Side-chain replacements in a nanobody against a Pleurotus ostreatus barrel protein

The target was the stress-response A/B barrel domain-containing protein from Pleurotus ostreatus.

Target sequence: MTYIHFALSKFKPEVDAAAKDAIFQKAGELVKQLDVPGLIRVHAGPPADPTYAGGYEFALTAEFEDIRGFQAYLPHPAHIKLLKLTKGLTIPSSLISYQIDTSKKVAAKL

Starting nanobody, numbered sequentially like the target: EVQLVESGGGLVQAGGSLRLSCAASGSISLILERGWYRQAPGKQRVVVASIYIDGEIEYSNSVKGRFTISRDNAKNTVYLQMNSLKPEDTAVYYCWLEDFLQREYWGQGTQVTVSS

Predicted structure:
Amino acid sequence: MTYIHFALSKFKPEVDAAAKDAIFQKAGELVKQLDVPGLIRVHAGPPADPTYAGGYEFALTAEFEDIRGFQAYLPHPAHIKLLKLTKGLTIPSSLISYQIDTSKKVAAKL
Amino acid sequence: EVQLVESGGGLVQAGGSLRLSCAASGSISLILERGWYRQAPGKQRVVVASIYIDGEIEYSNSVKGRFTISRDNAKNTVYLQMNSLKPEDTAVYYCWLEDFLQREYWGQGTQVTVSS
Repeated sequence: MTYIHFALSKFKPEVDAAAKDAIFQKAGELVKQLDVPGLIRVHAGPPADPTYAGGYEFALTAEFEDIRGFQAYLPHPAHIKLLKLTKGLTIPSSLISYQIDTSKKVAAKL
Repeated sequence: EVQLVESGGGLVQAGGSLRLSCAASGSISLILERGWYRQAPGKQRVVVASIYIDGEIEYSNSVKGRFTISRDNAKNTVYLQMNSLKPEDTAVYYCWLEDFLQREYWGQGTQVTVSS
């Protein structure tokens, strides 16, 4: 059973493609520094297919053994650096933060 | 919810000093950054000073060397020491914070008036 975190954001219009690519590369380096107990996997980057991305351009997903791993992730220095990496470059109202607790059964198929 | 209560504004002569305080209450464990903005009459609200969760501090160029931001984590309070005040520092000063979800919280504002 796991606890899955998703964070998605849109860049401000003035952020050009070269700046975005540098952010994606740095984000890839920073997620490797997440030595959080119970972290199973983490990925960050652009959408594989922007057609269905709703204008979102950057996503992070992290999977933990349980919520305690997610709670340890939040103040982790690598996560703080990820937040600083995008500060001022993303549209704050666009941020999606969403968690799925796979220990809960889905009541309906939709 | 997070609530912010400012104090310490007022009227002061040019060259004087004021100390602003902002106490935060509620669920504060997720605060990423906090600090002060100001809005002069007819102008946009702009950043004055901020302090990040890791202690990193930023100042606007117009206040650097004159203003000092500090915090007391035990009291959930941020301070702005304003020295060498100028008439152009006249504004409503807003306490501000941002949590890890990038949600912004604002105080009601406190007036600072610097007479020449």

All structures and effects on binding described here were computed predictions, not laboratory measurements.

The first mutant replaced E with Q at position 56, in the nanobody's CDR2, and was predicted to leave binding about the same. E56 had formed a salt bridge with K84, on a target helix, and Q56 made a hydrogen bond to that lysine instead. A neutral polar partner apparently sufficed here. The starting nanobody remained the best design so far.

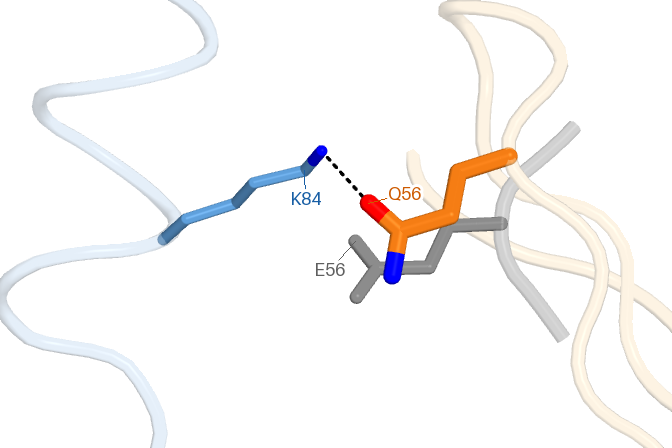
E to Q at position 56 beside target K84, with the old side chain in gray, the new one in orange and target residues in blue. These views use one predicted model apiece and draw its polar contacts as dashes; some don't hold up in repeat predictions, and the text doesn't count them.

Changing L to Y at position 30 in CDR1 together with D to F at position 54 in CDR2 was predicted to destabilize the complex severely. L30 had rested against target L74, and D54 had paired with target K84. The mutant could not be placed reliably, so its contacts were unknown. Losing the acid or adding bulk could each have contributed.

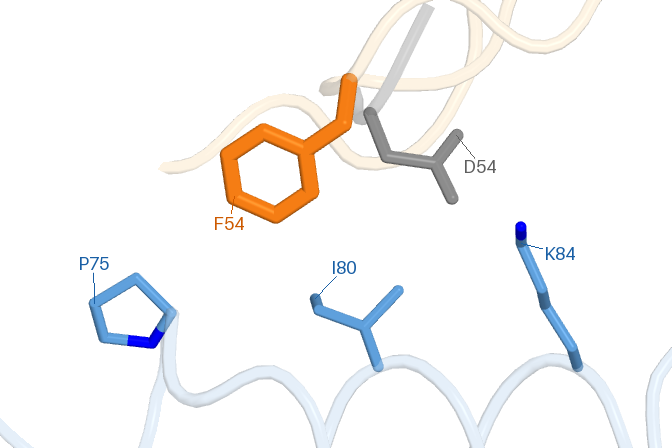
D to F at position 54, laid onto the earlier pose, with target P75, I80 and K84.

With Y to R at position 52 and D to K at position 54, both in CDR2, the nanobody was expected to be a weaker binder. Y52 had lain against target I80, K84 and K87, while D54 had balanced the charge of K84. No dependable binding position emerged. Bringing positive side chains toward these lysines plausibly caused repulsion.

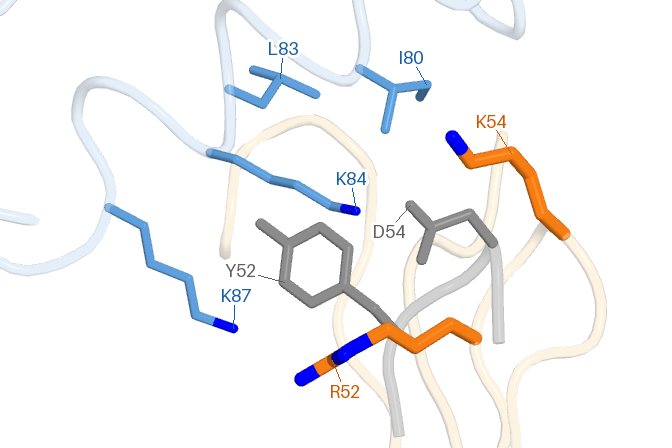
Y to R at position 52 and D to K at position 54, with target I80, L83, K84 and K87.

Replacing L with H at position 101, in CDR3, made no appreciable difference to predicted binding. Both side chains only grazed target L95 and S97, so there was probably little packing to lose in this pose.

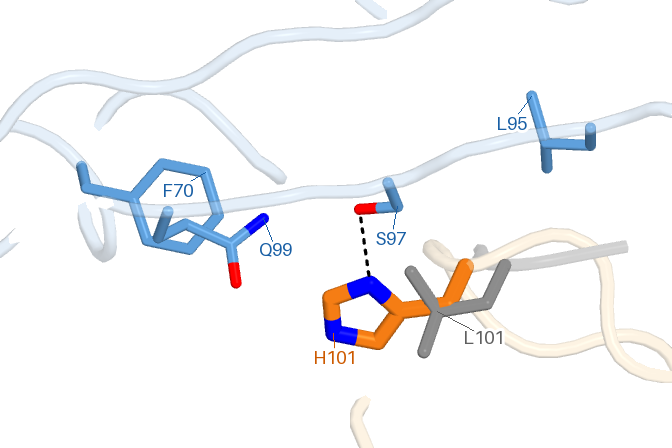
L to H at position 101, with target F70, L95, S97 and Q99.

The next mutant combined Y to M at position 52 with L to N at position 101, and the predicted stability of the complex was essentially unchanged. M52 kept the tyrosine's contact with target K84 but not those with I80 and K87, while N101 gained a hydrogen bond to target S97. Either both replacements were tolerated or a loss offset a gain.

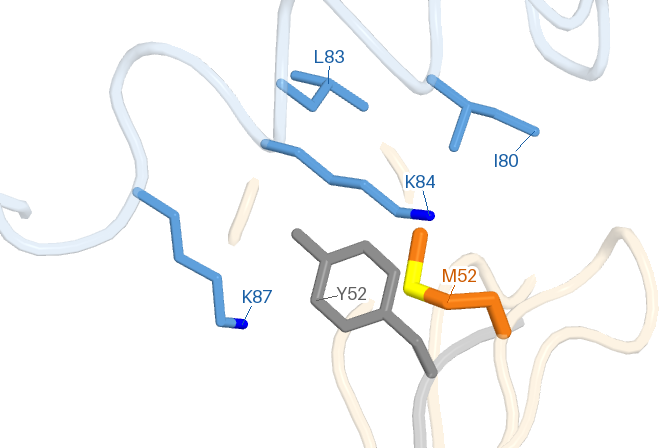
Y to M at position 52, with target I80, L83, K84 and K87.

Q to V at position 102, in CDR3, was expected to give an equally good binder. Valine leaned on L95, in a target loop, just as glutamine had. Making this side chain nonpolar without extending its reach seemed to add nothing, and the starting nanobody stayed in place.

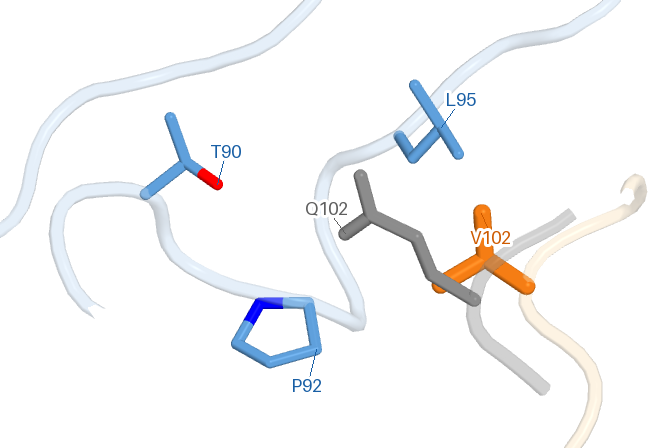
Q to V at position 102, with target T90, P92 and L95.

Pairing I to V at position 53 in CDR2 with Q to W at position 102 was predicted to improve binding. V53 preserved the contact with target I80. W102 retained target L95 and also reached L83 on a helix and S97 on a strand. Elsewhere, nanobody L30 gained packing against target P75, D54 against target K84 and F100 against target L83. The broad tryptophan ring offered a plausible explanation, although neither replacement was tested alone. Both were carried forward in the new best design so far.

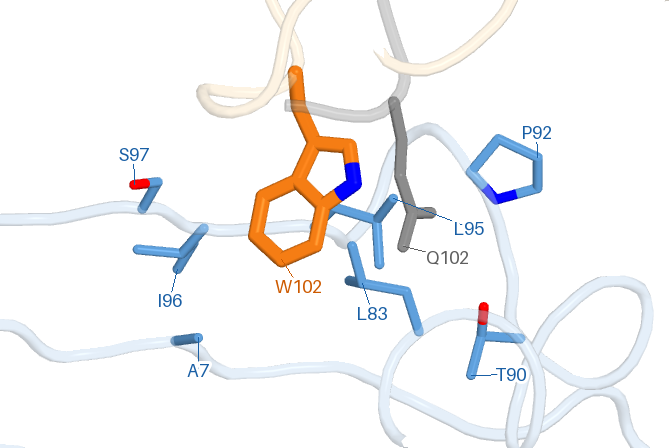
Q to W at position 102, with target A7, L83, T90, P92, L95, I96 and S97.

On that background, Y to F at position 52 and E to W at position 56 were predicted to impair binding. F52 still lay against target K84 and K87, but W56 hardly reached K84, where glutamate had made a salt bridge. Nanobody D54 also lost its packing on that lysine, while F100 picked up target P75. Losing a polar partner for K84 was a likely cost, though the missing tyrosine hydroxyl could also have mattered.

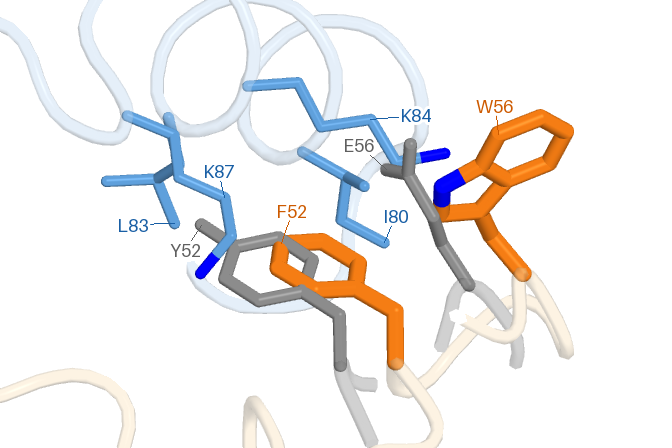
Y to F at position 52 and E to W at position 56, with target I80, L83, K84 and K87.

A weaker binder was expected from L to R at position 32, in CDR1. Leucine had packed against target L83, whereas arginine scarcely met it. A charged group is costly to bury against a leucine, which probably made it a poor match for this helix surface.

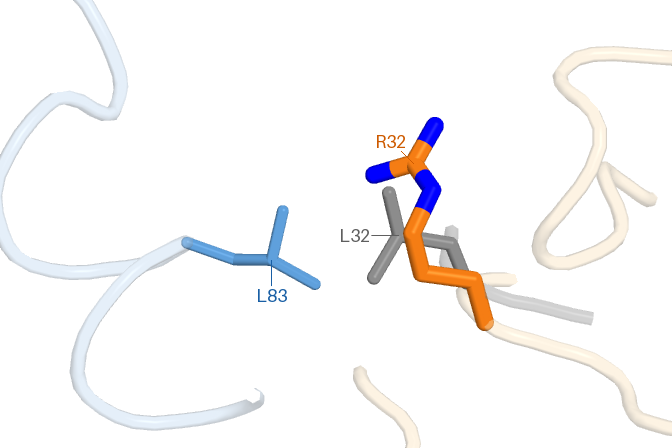
L to R at position 32, with target L83.

Replacing F with Y at position 100, in CDR3, was predicted to destabilize the complex. F100 had nestled among target L74, H79, I80 and L83, and Y100 held on to L74 alone. Nanobody E98 gained a salt bridge with target K87, but D54 lost its packing on target K84. Tyrosine differs only by a hydroxyl, suggesting that this largely nonpolar site had no room or partner for one.

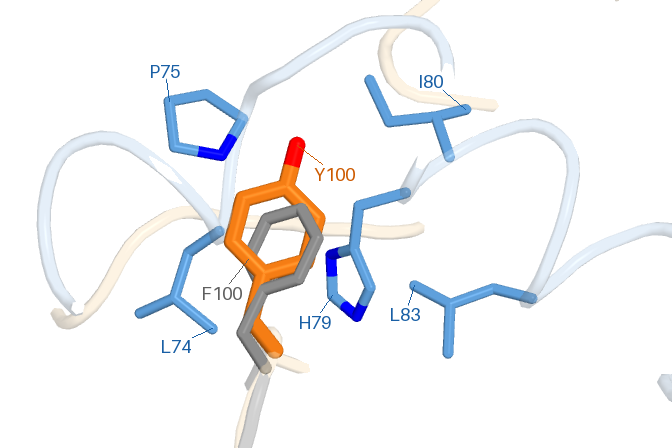
F to Y at position 100, with target L74, P75, H79, I80 and L83.

The mutant with L to I at position 101 was predicted to impair binding. In the best design so far, L101 sat against target F70. Isoleucine met target L95 instead, and the nanobody shifted. Its F100 lost target H79 and L83, and its D54 stopped packing on target K84, although E98 paired with target K87 and W102 reached target P92. Isoleucine branches closer to the backbone, which may have disturbed the loop. The earlier tolerance of histidine and asparagine had been seen before position 101 engaged F70.

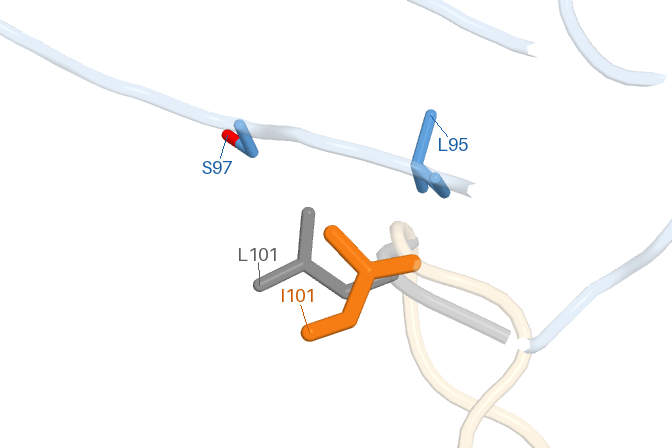
L to I at position 101, with the old binder laid onto the new pose and target L95 and S97.

L to D at position 32 was also expected to make a weaker binder. Aspartate made only glancing contact with target L83. Nearby packing rearranged, with nanobody F100 meeting target P75 and L101 meeting target L74, while L30 left P75 and D54 lost packing on target K84. Since both charges had now fared poorly at position 32, the site appeared to prefer a hydrophobic side chain.

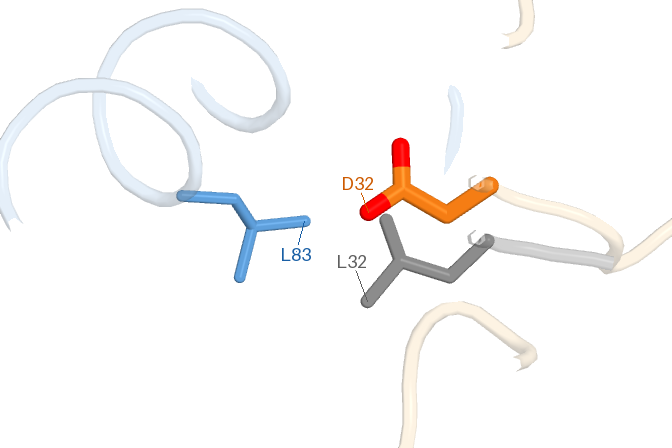
L to D at position 32, with target L83.

Together, L to K at position 30 and E to T at position 56 were predicted to destabilize the complex. K30 found no lasting partner where leucine had touched target P75. T56 replaced the salt bridge to target K84 with a hydrogen bond, and nanobody Y52 and D54 lost packing on target K87 and K84, respectively. Glutamine had made a similar exchange at position 56 without penalty, but threonine is shorter, so the cost could not be pinned on position 30.

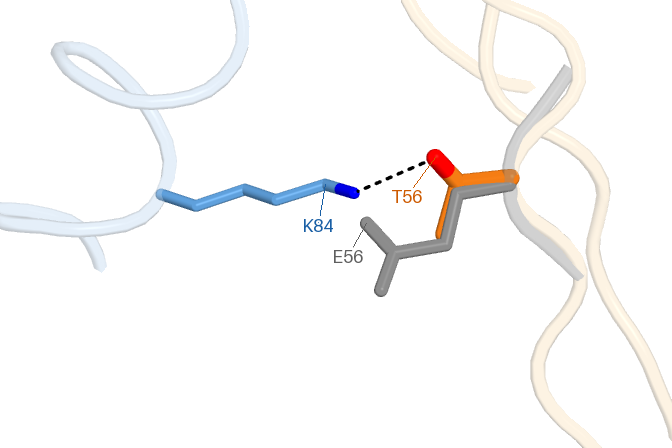
E to T at position 56, with the old binder laid onto the new pose and target K84.

Combining D to G at position 54 with E to L at position 56 was expected to give a much weaker binder. Both acids had formed salt bridges with target K84, and without them the nanobody had no reliable pose. Neither glycine nor leucine has a side chain that can pair with a lysine's charge, a likely reason for the large effect.

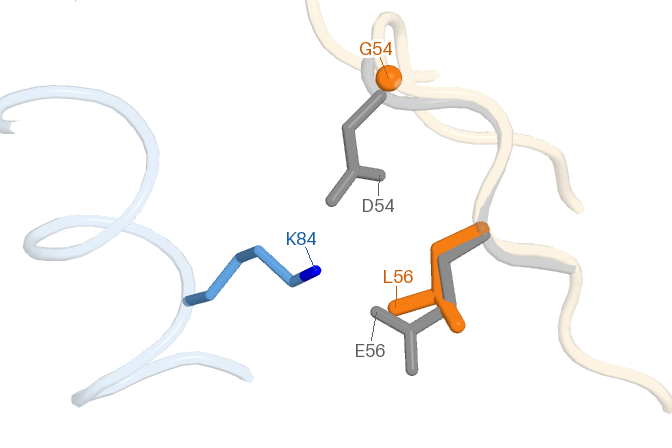
D to G at position 54 and E to L at position 56, laid onto the earlier pose, with target K84.

For E to Y at position 33, in CDR1, the prediction was impaired binding. The salt bridge to K87, in a target loop, gave way to packing against that lysine. Nanobody Y52 added a hydrogen bond to K87, and L30 moved from target P75 to L74. These contacts apparently did not make up for the lost charge pair.

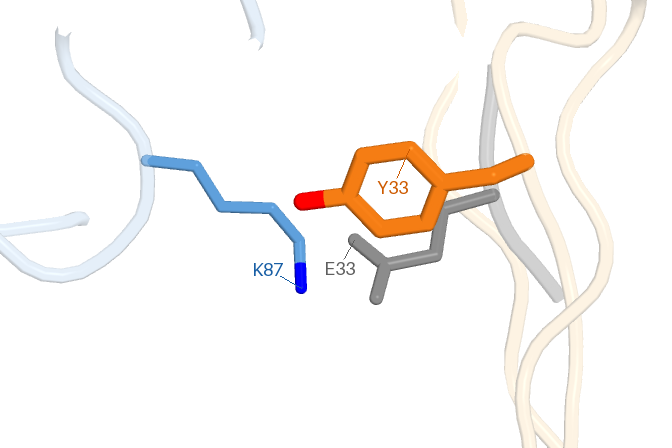
E to Y at position 33, with target K87.

D to E at position 54 with E to R at position 56 was predicted to destabilize the complex greatly. The original acids had both paired with target K84, whereas this mutant settled into no trustworthy arrangement. Arginine may have repelled the lysine, and the longer acid at position 54 may have fitted poorly.

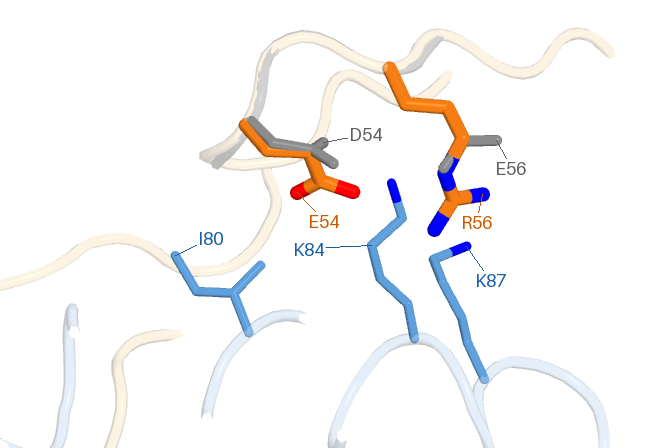
D to E at position 54 and E to R at position 56, laid onto the earlier pose, with target I80, K84 and K87.

Replacing L with F at position 32 was predicted to stabilize the complex greatly. Where leucine had reached only target L83, phenylalanine spread across I80, L83 and K84. Nanobody F100 also gained target P75, while D54 gave up its packing on K84 but kept the salt bridge. A larger nonpolar face seemed to cover the helix better, consistent with the poor showing of arginine and aspartate. F32 joined V53 and W102 in the best design so far.

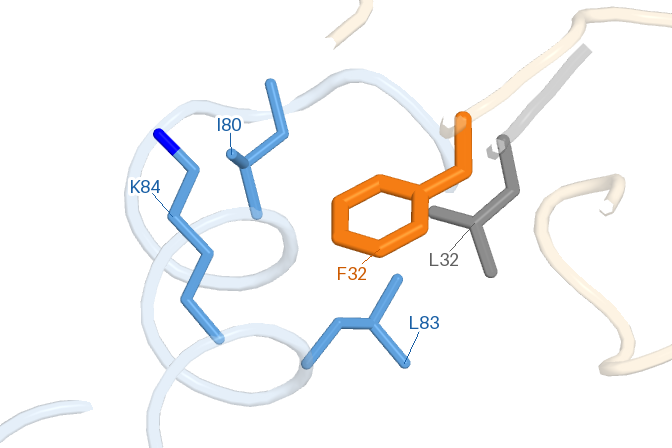
L to F at position 32, with target I80, L83 and K84.

The mutant carrying V to P at position 53 and D to E at position 54 was expected to be a far weaker binder. P53 still touched target I80, and E54 kept the salt bridge to target K84 while also meeting I80, so the contacts did not explain the drop. Proline's rigid backbone or glutamate's extra length might have strained CDR2.

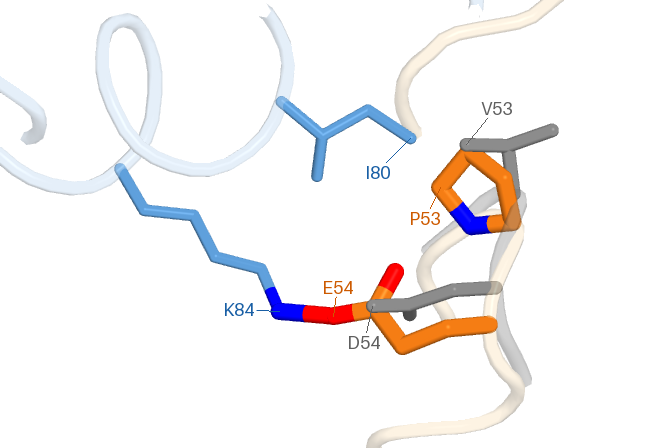
V to P at position 53 and D to E at position 54, with target I80 and K84.

I to T at position 31, in CDR1, was predicted to improve binding. Neither side chain made a persistent contact with the target, leaving the gain unexplained, though an indirect effect on the loop bearing F32 was possible. This replacement was kept.

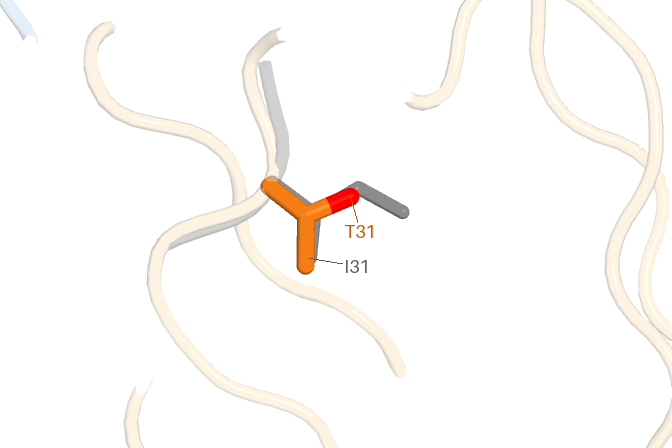
I to T at position 31, with no target residue close enough to be drawn.

The best design overall thus carried I to T at position 31, L to F at position 32, I to V at position 53 and Q to W at position 102. It had a confidently modelled interface and was expected to be a much stronger binder than the starting nanobody.

Final sequence: EVQLVESGGGLVQAGGSLRLSCAASGSISLTFERGWYRQAPGKQRVVVASIYVDGEIEYSNSVKGRFTISRDNAKNTVYLQMNSLKPEDTAVYYCWLEDFLWREYWGQGTQVTVSS

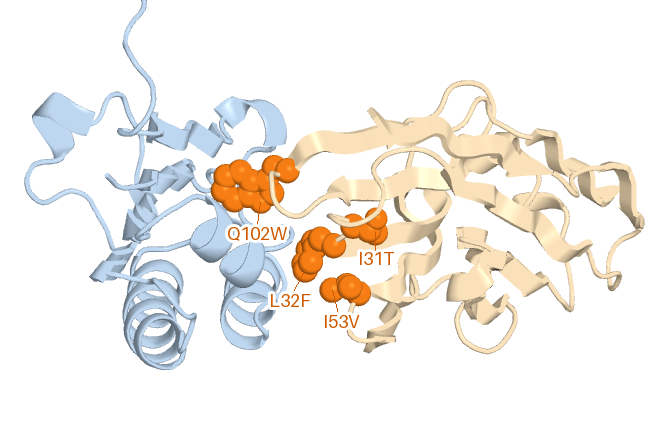
The whole final complex, with the target in pale blue, the nanobody in pale orange and the side chains that differ from the start as orange spheres.

Against this target, the predictions favored broad hydrophobic side chains on the nonpolar surface. Nanobody F32 covered target I80, L83 and K84, with V53 alongside on I80, and F100 fitted among target L74, P75, H79, I80 and L83. Nanobody L101 lay against target F70 and L74, while W102, introduced together with V53, reached target A7, L83, L95 and I96. Threonine was preferred to isoleucine at nanobody position 31, without a direct contact.

The predictions also favored acidic partners for the target's lysines, with nanobody E33 and E98 facing K87, and D54 and E56 facing K84, against which Y52 also packed. Position 56 tolerated glutamine in the starting design, whereas every mutant that changed D54 fared worse, though always with a second replacement. The changes to avoid, on these predictions, were a charge at position 32, tyrosine at 33 or 100, isoleucine at 101, and combinations that stripped the acids from CDR2 or put positive charges there.